Student: The target is a DUF4286 domain-containing protein from Xanthomonadales.

Target sequence: MSAVIYEVNLQVRPDLAAAYLAWLHGHVAEILALPGFEAATIARDREATDDGWLQLCCHYRLRDADALETYLREHAPRLRADGITRFGDGFRARRRILDLLG

Starting nanobody: EVQLVESGGRLVRTGGSLRLSCAASGFTLLIESMGWFRQAPGKEREVVAAIFVDGGKTWHADFVKGRFTISRDNAKNTVYLQMNSLKPEDTAVYYCAASTEYSGSLKEEDIKYWGQGTQVTVSS

Structure prediction before any mutation:
């Protein structure tokens, strides 16, 4: 079974950036505490979007694809809804699943 | 991969009602939103309604206000469009659509998966 990276790419409206980052650190820590998560990083893209939004990239390493599927099925709806409730259309998110090859 | 399969399109009379269904299958766990687009002959495809999986919010275009209602059955990964008070201008191919991106709205450029379409024809 190979590890996977769950990649979350975020764009955040500038007036919300400080509040979003403060919330995000706690959010990532909560996720990292769930079964199957081995590591997490938060990085900032040096460039903003064309319309000036802050770009962030979270990487979560999970034990395997089954652990990620369990997270997506059982925990993600609640955790995603929390961000939507707090920040509404002030952020954008897109997600990828990567197989770790080395 | 995700597959979207629409059903329920048919011929109905003006003033009639129709329910469209869209069943999603495959790896659906990254879907953030689903919705319905329509395309009449010679016109651009346009968004009709959207439902956001996280939080359950819905959105409806002004031209269907009060007449169409989108809903979702989480247990079956199925989205419905209840269409009431149908008019001849509602005649179109209706497409189910899904996005794996969150942006607070459903835009055609963000759609990753499209259904094959189901024809709705409203006769006078």
């Amino acid at each position: 079974m190979s590890a996977v990276i769950y990649e979350v790419n975020l764009q955040v409206r500038p007036d919300l950036a400080a509040a979003y980052l403060a919330w995000l650190h706690g959010h990532v820590a909560e996720i990292l505490a769930l079964p199957g998560f081995e590591a997490a990083t938060i990085a900032r893209d040096r460039e903003a979007t064309d319309d000036g939004w802050l770009q962030l990239c979270c990487h979560y390493r999970l034990r395997d694809a089954d652990a990620l599927e369990t997270y997506l099925r059982e925990h993600a709806p609640r955790l995603r809804a929390d961000g939507i409730t707090r920040f509404g259309d002030g952020f954008r998110a897109r997600r990828r699943i990567l197989d770790l090859l080395g | 991969e995700v597959q979207l399969v629409e059903s329920g399109g048919r011929l109905v009379r003006t003033g009639g009602s129709l329910r469209l269904s869209c069943a999603a299958s495959g790896f659906t766990l990254l879907i953030e939103s689903m919705g319905w687009f329509r395309q009449a002959p010679g016109k651009e495809r346009e968004v009709v309604a959207a439902i956001f999986v996280d939080g359950g919010k819905t959105w409806h275009a002004d031209f269907v206000k009060g007449r169409f209602t989108i809903s979702r059955d989480n247990a079956k990964n199925t989205v419905y469009l209840q269409m009431n008070s149908l008019k001849p201008e509602d005649t179109a191919v209706y497409y189910c659509a899904a996005s794996t991106e969150y942006s607070g709205s459903l835009k055609e450029e963000d759609i990753k998966y499209w259904g094959q379409g189901t024809q709705v024809t409203v006769s006078s």

All structures and binding outcomes here are computed predictions, not measurements.

Numbering straight along each chain, the first trial is E101I in the binder's CDR3, where the glutamate rests against target R94. What happens?

Tutor: It ranks better and becomes the reference, the design to beat. Isoleucine also lies against R94, probably suiting the hydrocarbon stretch of that arginine.

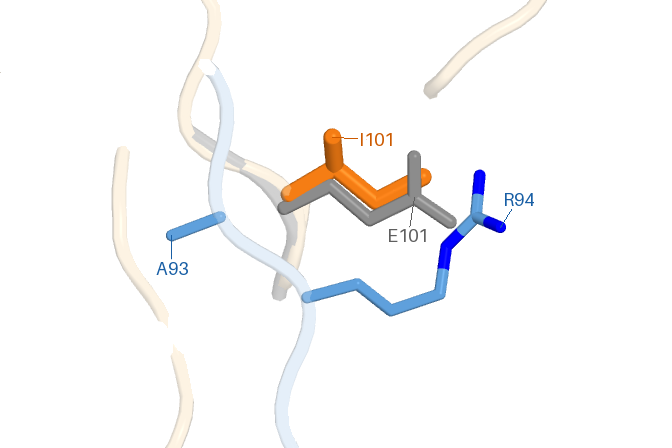
E101I beside target A93 and R94, with the old side chain gray, the new one orange and target residues blue. Throughout, dashed lines are the polar contacts of just the one model drawn; the text goes by what most predictions agree on, which may be fewer bonds.

Student: What about L30Y with E32Q in CDR1? L30 touches target L72 and I97, and E32 forms a salt bridge with target R95.

Tutor: The pair ranks far worse. Tyrosine keeps the leucine's partners, while glutamine touches target R80 and hydrogen-bonds to R95. Binder F27 loses target I97. Added bulk or lost charge could be responsible.

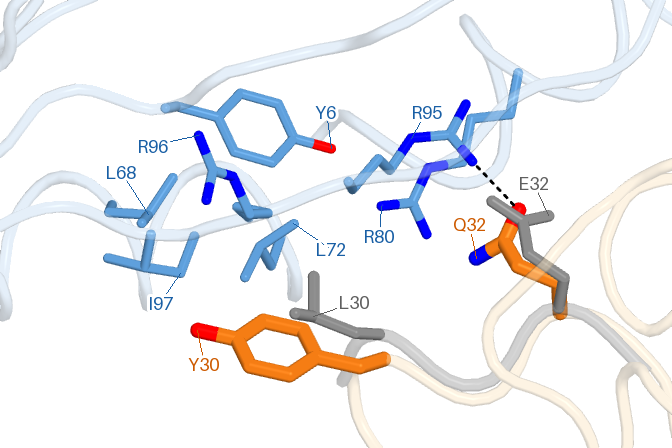
L30Y and E32Q among target L72, R80, R95 and I97.

Student: And E32A alone, removing the acid that pairs with target R95?

Tutor: That is predicted to diminish binding greatly. Alanine makes no lasting contact, the binder shifts, and its L29 leaves target E69 and L72. Negative charge here seems to help position the loop.

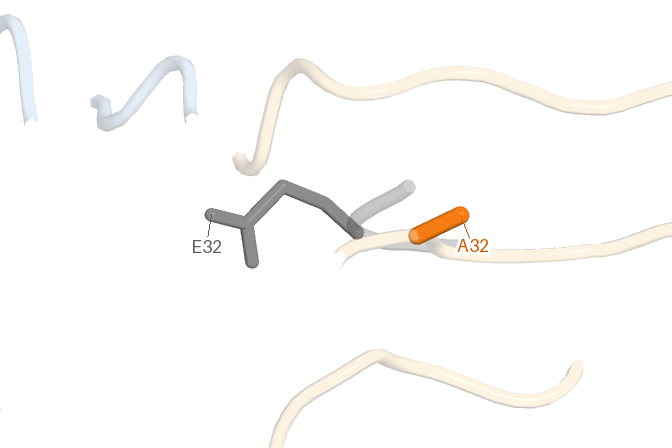
E32A, with the old binder laid onto the new pose.

Student: Suppose L30Y comes with D54P in CDR2? L30 sits on target L72 and I97, and D54 is salt-bridged to target R80.

Tutor: This ranks far worse. Tyrosine retains both contacts, and proline trades the bridge for packing against target R80, A81 and I84. Binder F27 loses I97 in both L30Y trials, making tyrosine a suspect, though neither isolates it.

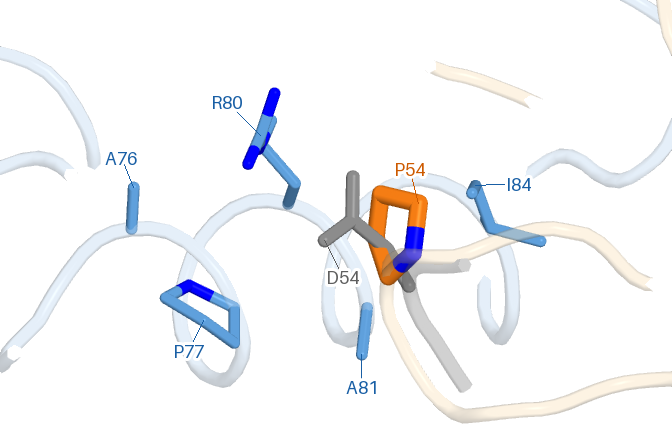
D54P near target P77, R80, A81 and I84.

Student: How do Y102I and S103Y fare? Binder Y102 lies against target I84, G88 and F91, hydrogen-bonds to the G88 backbone, and pairs backbone to backbone with A93. Binder S103 grazes target D89, F91 and R92.

Tutor: They rank far worse. No reliable pose emerges, so there are no new contacts to interpret. Losing the well-connected tyrosine is a plausible cause, but S103Y may contribute.

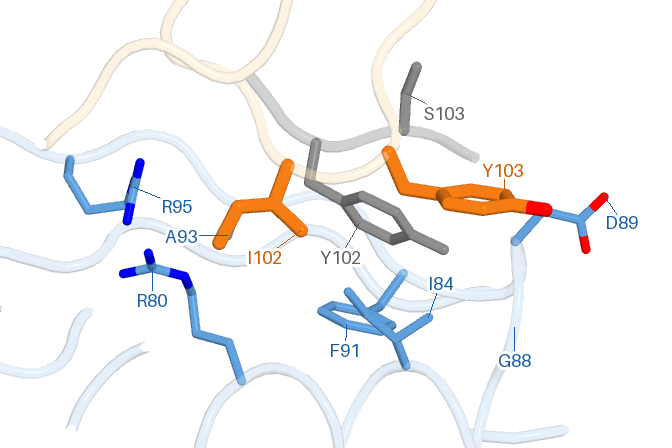
Y102I and S103Y with target I84, G88, D89, F91 and A93.

Student: Next come T100E and L106F. T100 only brushes target A93, R94 and R95, and L106 has no regular partner on the target.

Tutor: Together they are predicted to boost binding, and both join the reference. E100 still only brushes those residues, and F106 makes no lasting contact, so the contacts don't explain the gain. General attraction between the acid and nearby arginines is one possibility.

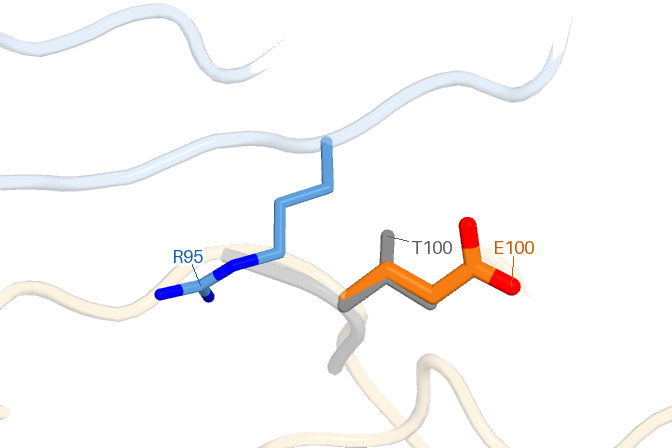
T100E beside target R95.

Student: What does F27K do? In this reference, F27 touches target E69 and I97.

Tutor: It ranks worse. Lysine finds no stable partner, even with E69 available. The ring's nonpolar packing is probably what this site favors.

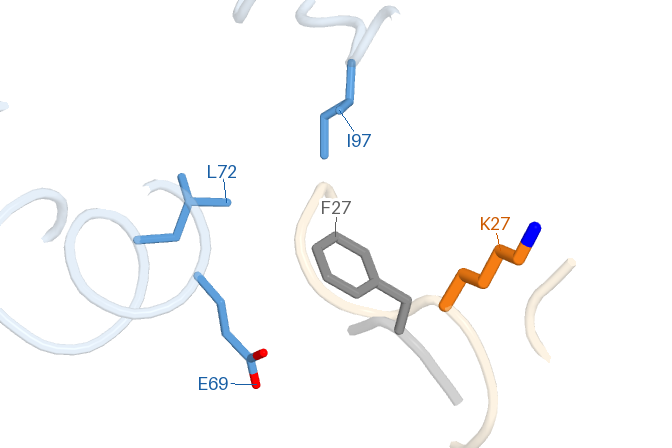
F27K near target E69, L72 and I97.

Student: And Y102G? The tyrosine contacts target I84 and F91 and bonds to the backbone at G88 and A93.

Tutor: Predicted binding diminishes sharply, and the binder cannot be placed with confidence. Glycine removes the side chain and loosens the backbone, which likely costs CDR3 its anchor.

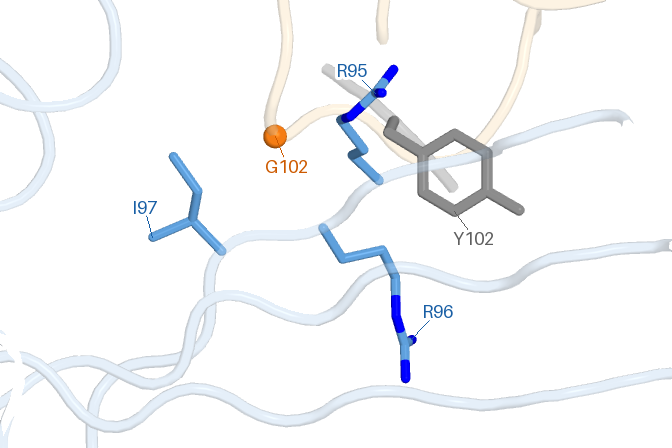
Y102G, with the old binder laid onto the new pose and target R95, R96 and I97 drawn.

Student: What if Y102D puts an acid where that ring meets target I84 and F91?

Tutor: It ranks far worse. Aspartate keeps the backbone bond to target A93, packs there and forms a salt bridge with R95, while binder S103 gains target R92. These apparently cannot replace the lost contacts with I84, F91 and G88.

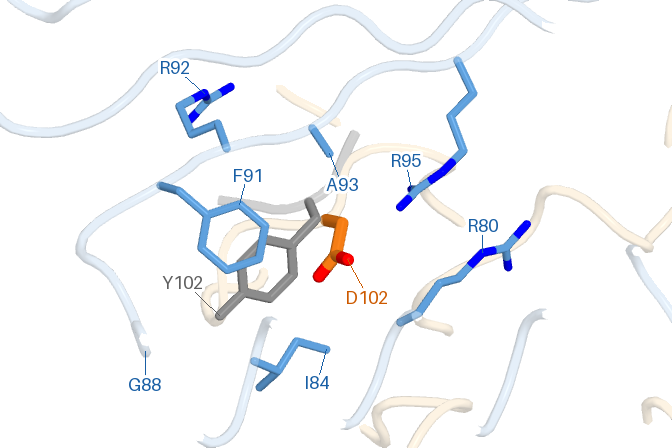
Y102D among target I84, G88, F91, A93 and R95.

Student: Back in CDR1, L29 rests on target E69 and L72. How does L29Y do?

Tutor: It is predicted to diminish binding greatly. The pose shifts, putting the tyrosine on target R94, R95 and R96. Binder L30 trades target L72 for R95, and binder Y102 loses its bond to target G88. In this reference, the larger ring seems to favor a poorer arrangement.

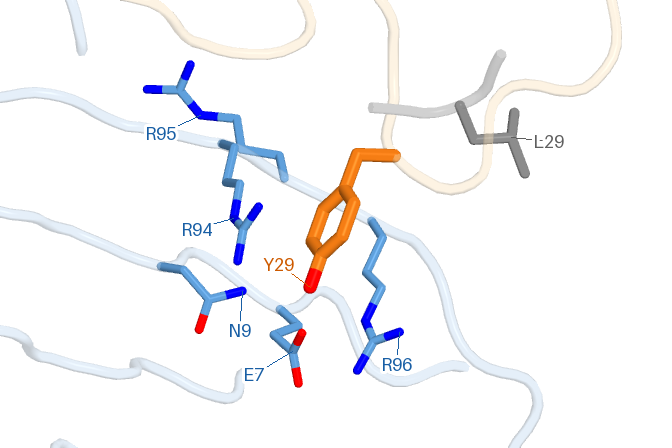
L29Y near target R94, R95 and R96, with the old binder laid onto the new pose.

Student: And L29Y with I101Y, changing the residues on target E69 and L72 and on target R94, respectively?

Tutor: The pair ranks worse than the reference. The pose shifts similarly, with Y29 on target R94, R95 and R96, while Y101 touches R92 and R94. The drop is smaller than with L29Y alone, so that extra contact may help the shifted pose.

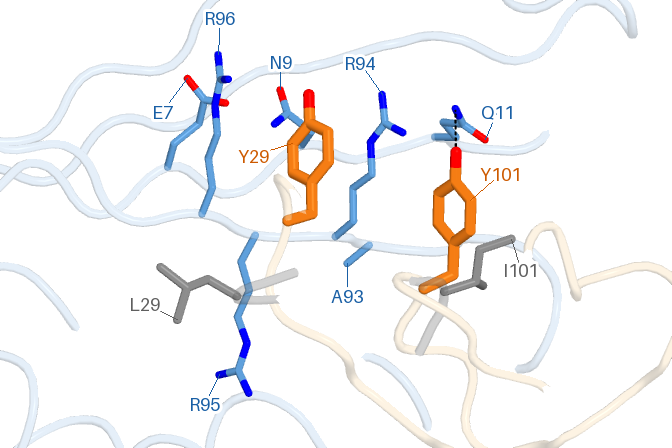
L29Y and I101Y near target A93, R94, R95 and R96, with the old binder laid onto the new pose.

Student: What about E32D with D54V? E32 currently has salt bridges to target R80 and R95, and D54 has one to R80.

Tutor: This ranks better, and both changes enter the reference. Valine lies against R80, A81 and I84 on a target helix, and binder L30 gains target R95. D32 has no persistent contact but, unlike alanine or glutamine, keeps the negative charge. Nonpolar packing may outweigh the lost bridges, though neither change is tested alone.

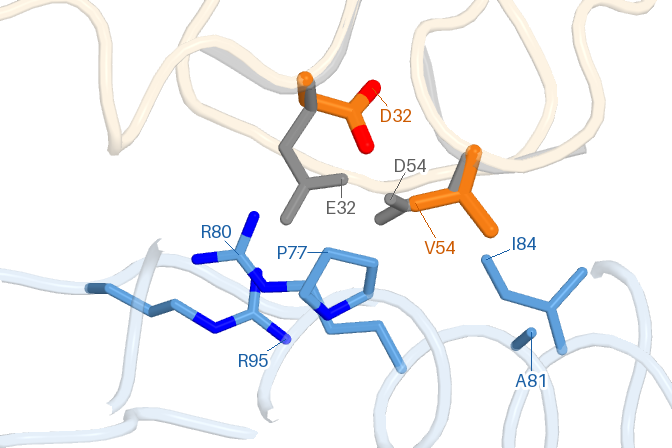
D54V and E32D with target P77, R80, A81, I84 and R95.

Student: How about E100R and I101W? E100 skims target A93, R94 and R95, and I101 leans on R94.

Tutor: They rank far worse. R100 stays peripheral, tryptophan spreads over target Q11, R92, A93 and R94, and binder D32 gains a salt bridge to target R95. Despite the added contacts, positive charge beside arginines may be costly, or the tryptophan may be too bulky.

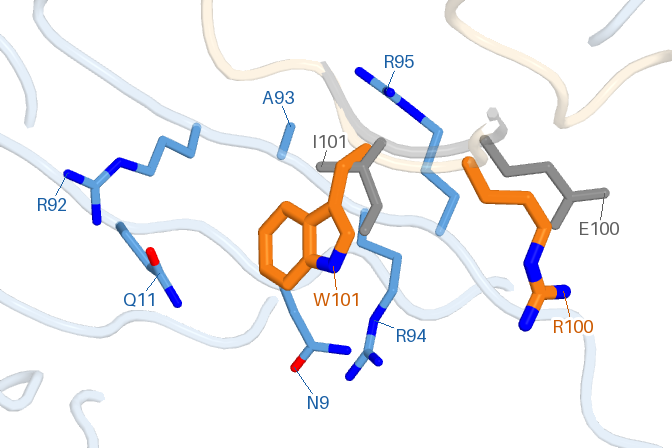
I101W and E100R near target Q11, R92, R94 and R95.

Student: And Y102E, replacing the ring that touches target I84 and F91 and bonds to G88?

Tutor: That is predicted to diminish binding. Glutamate reaches target I84, F91 and A93, keeps the A93 backbone bond and pairs with R95, but loses the G88 bond. Its extra length over aspartate may recover some of the ring's packing.

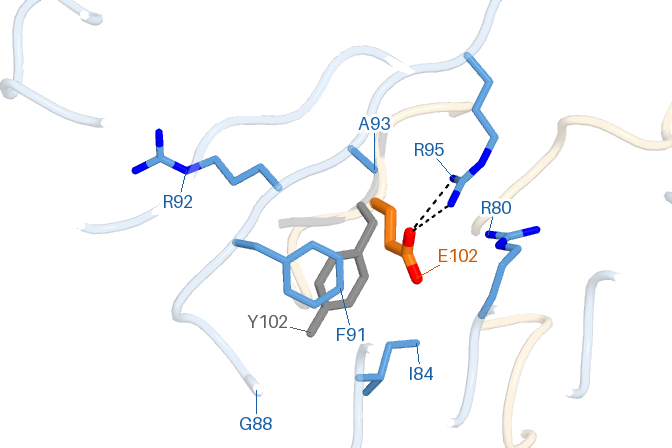
Y102E among target I84, G88, F91, A93 and R95.

Student: What does the opposite charge, Y102R, do at that site on target I84, F91 and G88?

Tutor: It also ranks worse. Arginine preserves the bonds to target G88 and A93 and lies against F91 and A93, but misses I84. Tyrosine seems to suit the site by supplying both broad packing and a hydrogen bond.

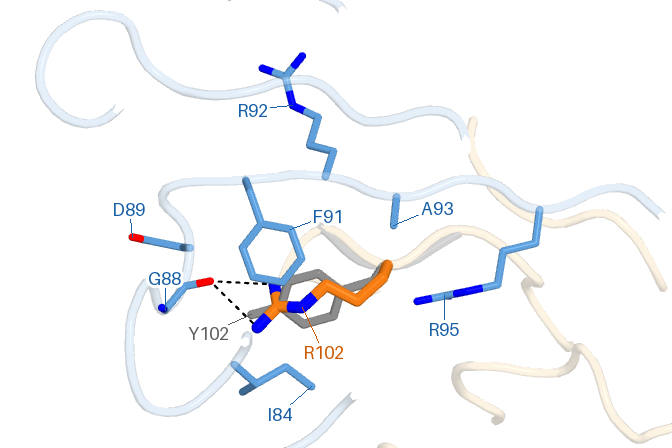
Y102R among target I84, G88, F91 and A93.

Student: Next is L29Y with I101L. L29 now touches target E69, L72 and R73, and I101 touches target R94.

Tutor: The ranking is about level, so the reference stays. Leucine keeps R94. This time tyrosine retains all three helix partners and hydrogen-bonds to E69, with a backbone hydrogen bond to target R80 as well. Its effect apparently depends on the surrounding binder, which now differs at 32, 54 and 101.

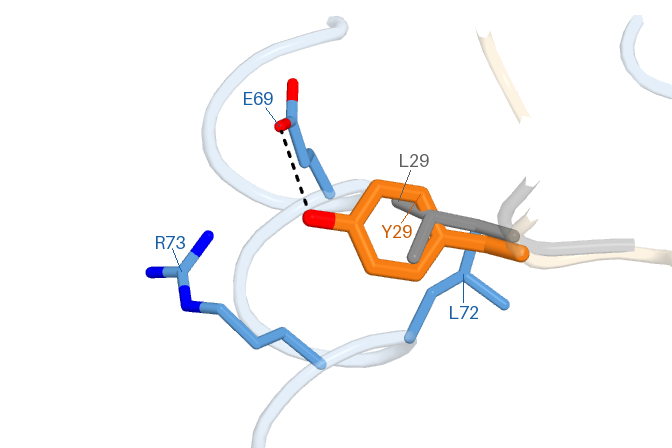
L29Y beside target E69, L72 and R73.

Student: What about L30V with I101Y? L30 contacts target L72, R95 and I97, and I101 sits on target R94.

Tutor: The combination ranks worse. Valine only grazes I97. Tyrosine covers target R92, A93 and R94, and binder D110 gains a salt bridge to R94. Losing the leucine's reach is a likely cause, though the two effects aren't separated.

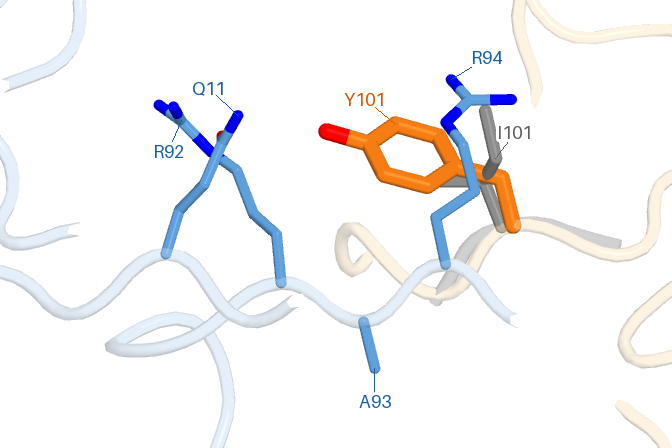
I101Y near target Q11, R92, A93 and R94.

Student: And I101L by itself, at the contact with target R94?

Tutor: Predicted binding is essentially unchanged, and the reference keeps isoleucine. Leucine touches the same arginine, suggesting either shape serves. This also implies that L29Y is roughly neutral when paired with it.

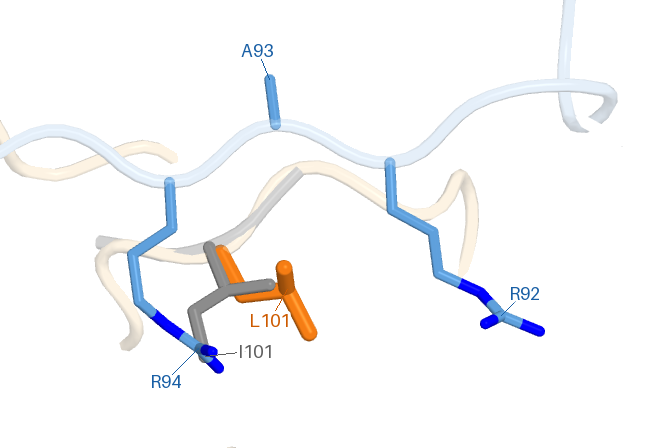
I101L beside target R92, A93 and R94.

Student: What does S105E do, where the binder's serine has no lasting target contact?

Tutor: It ranks about the same and isn't kept. Glutamate finds no partner either, and is probably too far from the target to matter.

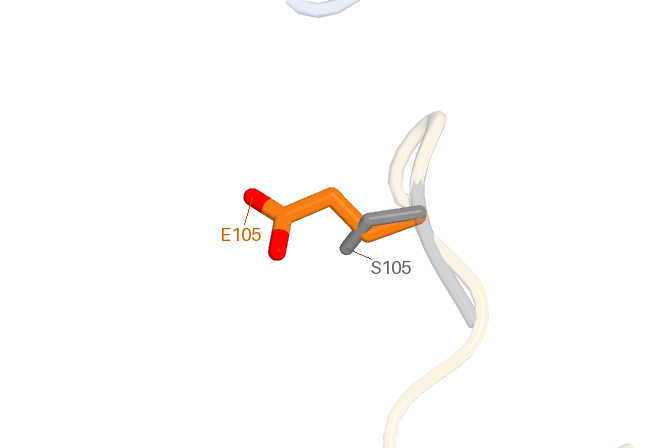
S105E, with no target residue close enough to draw.

Student: Which design ranks best overall?

Tutor: The one carrying E32D, D54V, T100E, E101I and L106F. It ranks far better than the start, and its interface is predicted with confidence.

Its sequence: EVQLVESGGRLVRTGGSLRLSCAASGFTLLIDSMGWFRQAPGKEREVVAAIFVVGGKTWHADFVKGRFTISRDNAKNTVYLQMNSLKPEDTAVYYCAASEIYSGSFKEEDIKYWGQGTQVTVSS

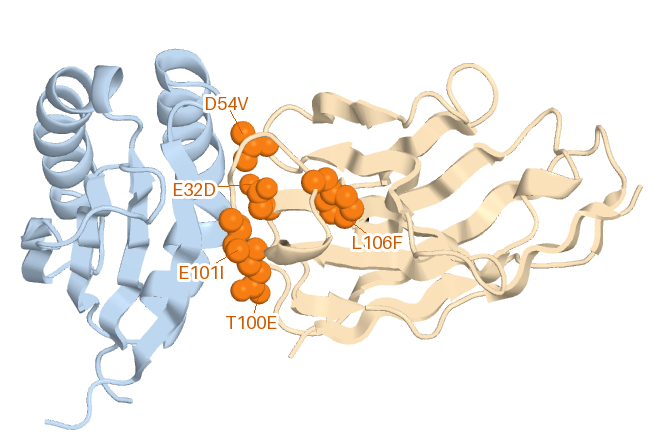
The whole final complex, with the target pale blue, the binder pale orange and side chains that differ from the start as orange spheres.

Student: So what does this target want from a binder?

Tutor: The predictions favor tyrosine at binder 102, lying against target I84 and F91 and bonding to the backbone at G88 and A93. Beside it, they favor isoleucine or leucine at 101 against target R94. In CDR1, hydrophobic F27, L29 and L30 cover the patch around target L72 and I97. Valine at 54 against target R80, A81 and I84 is favored together with aspartate at 32, as is glutamate at 100 together with phenylalanine at 106. Both acids may complement this arginine-rich surface without fixed salt bridges.

The predictions argue against replacing Y102, putting lysine at 27 or removing the charge at 32. On the weaker evidence of paired changes, they also discourage resizing L30 or combining arginine at 100 with tryptophan at 101. Tyrosine at 29 is tolerated only where the modelled pose holds.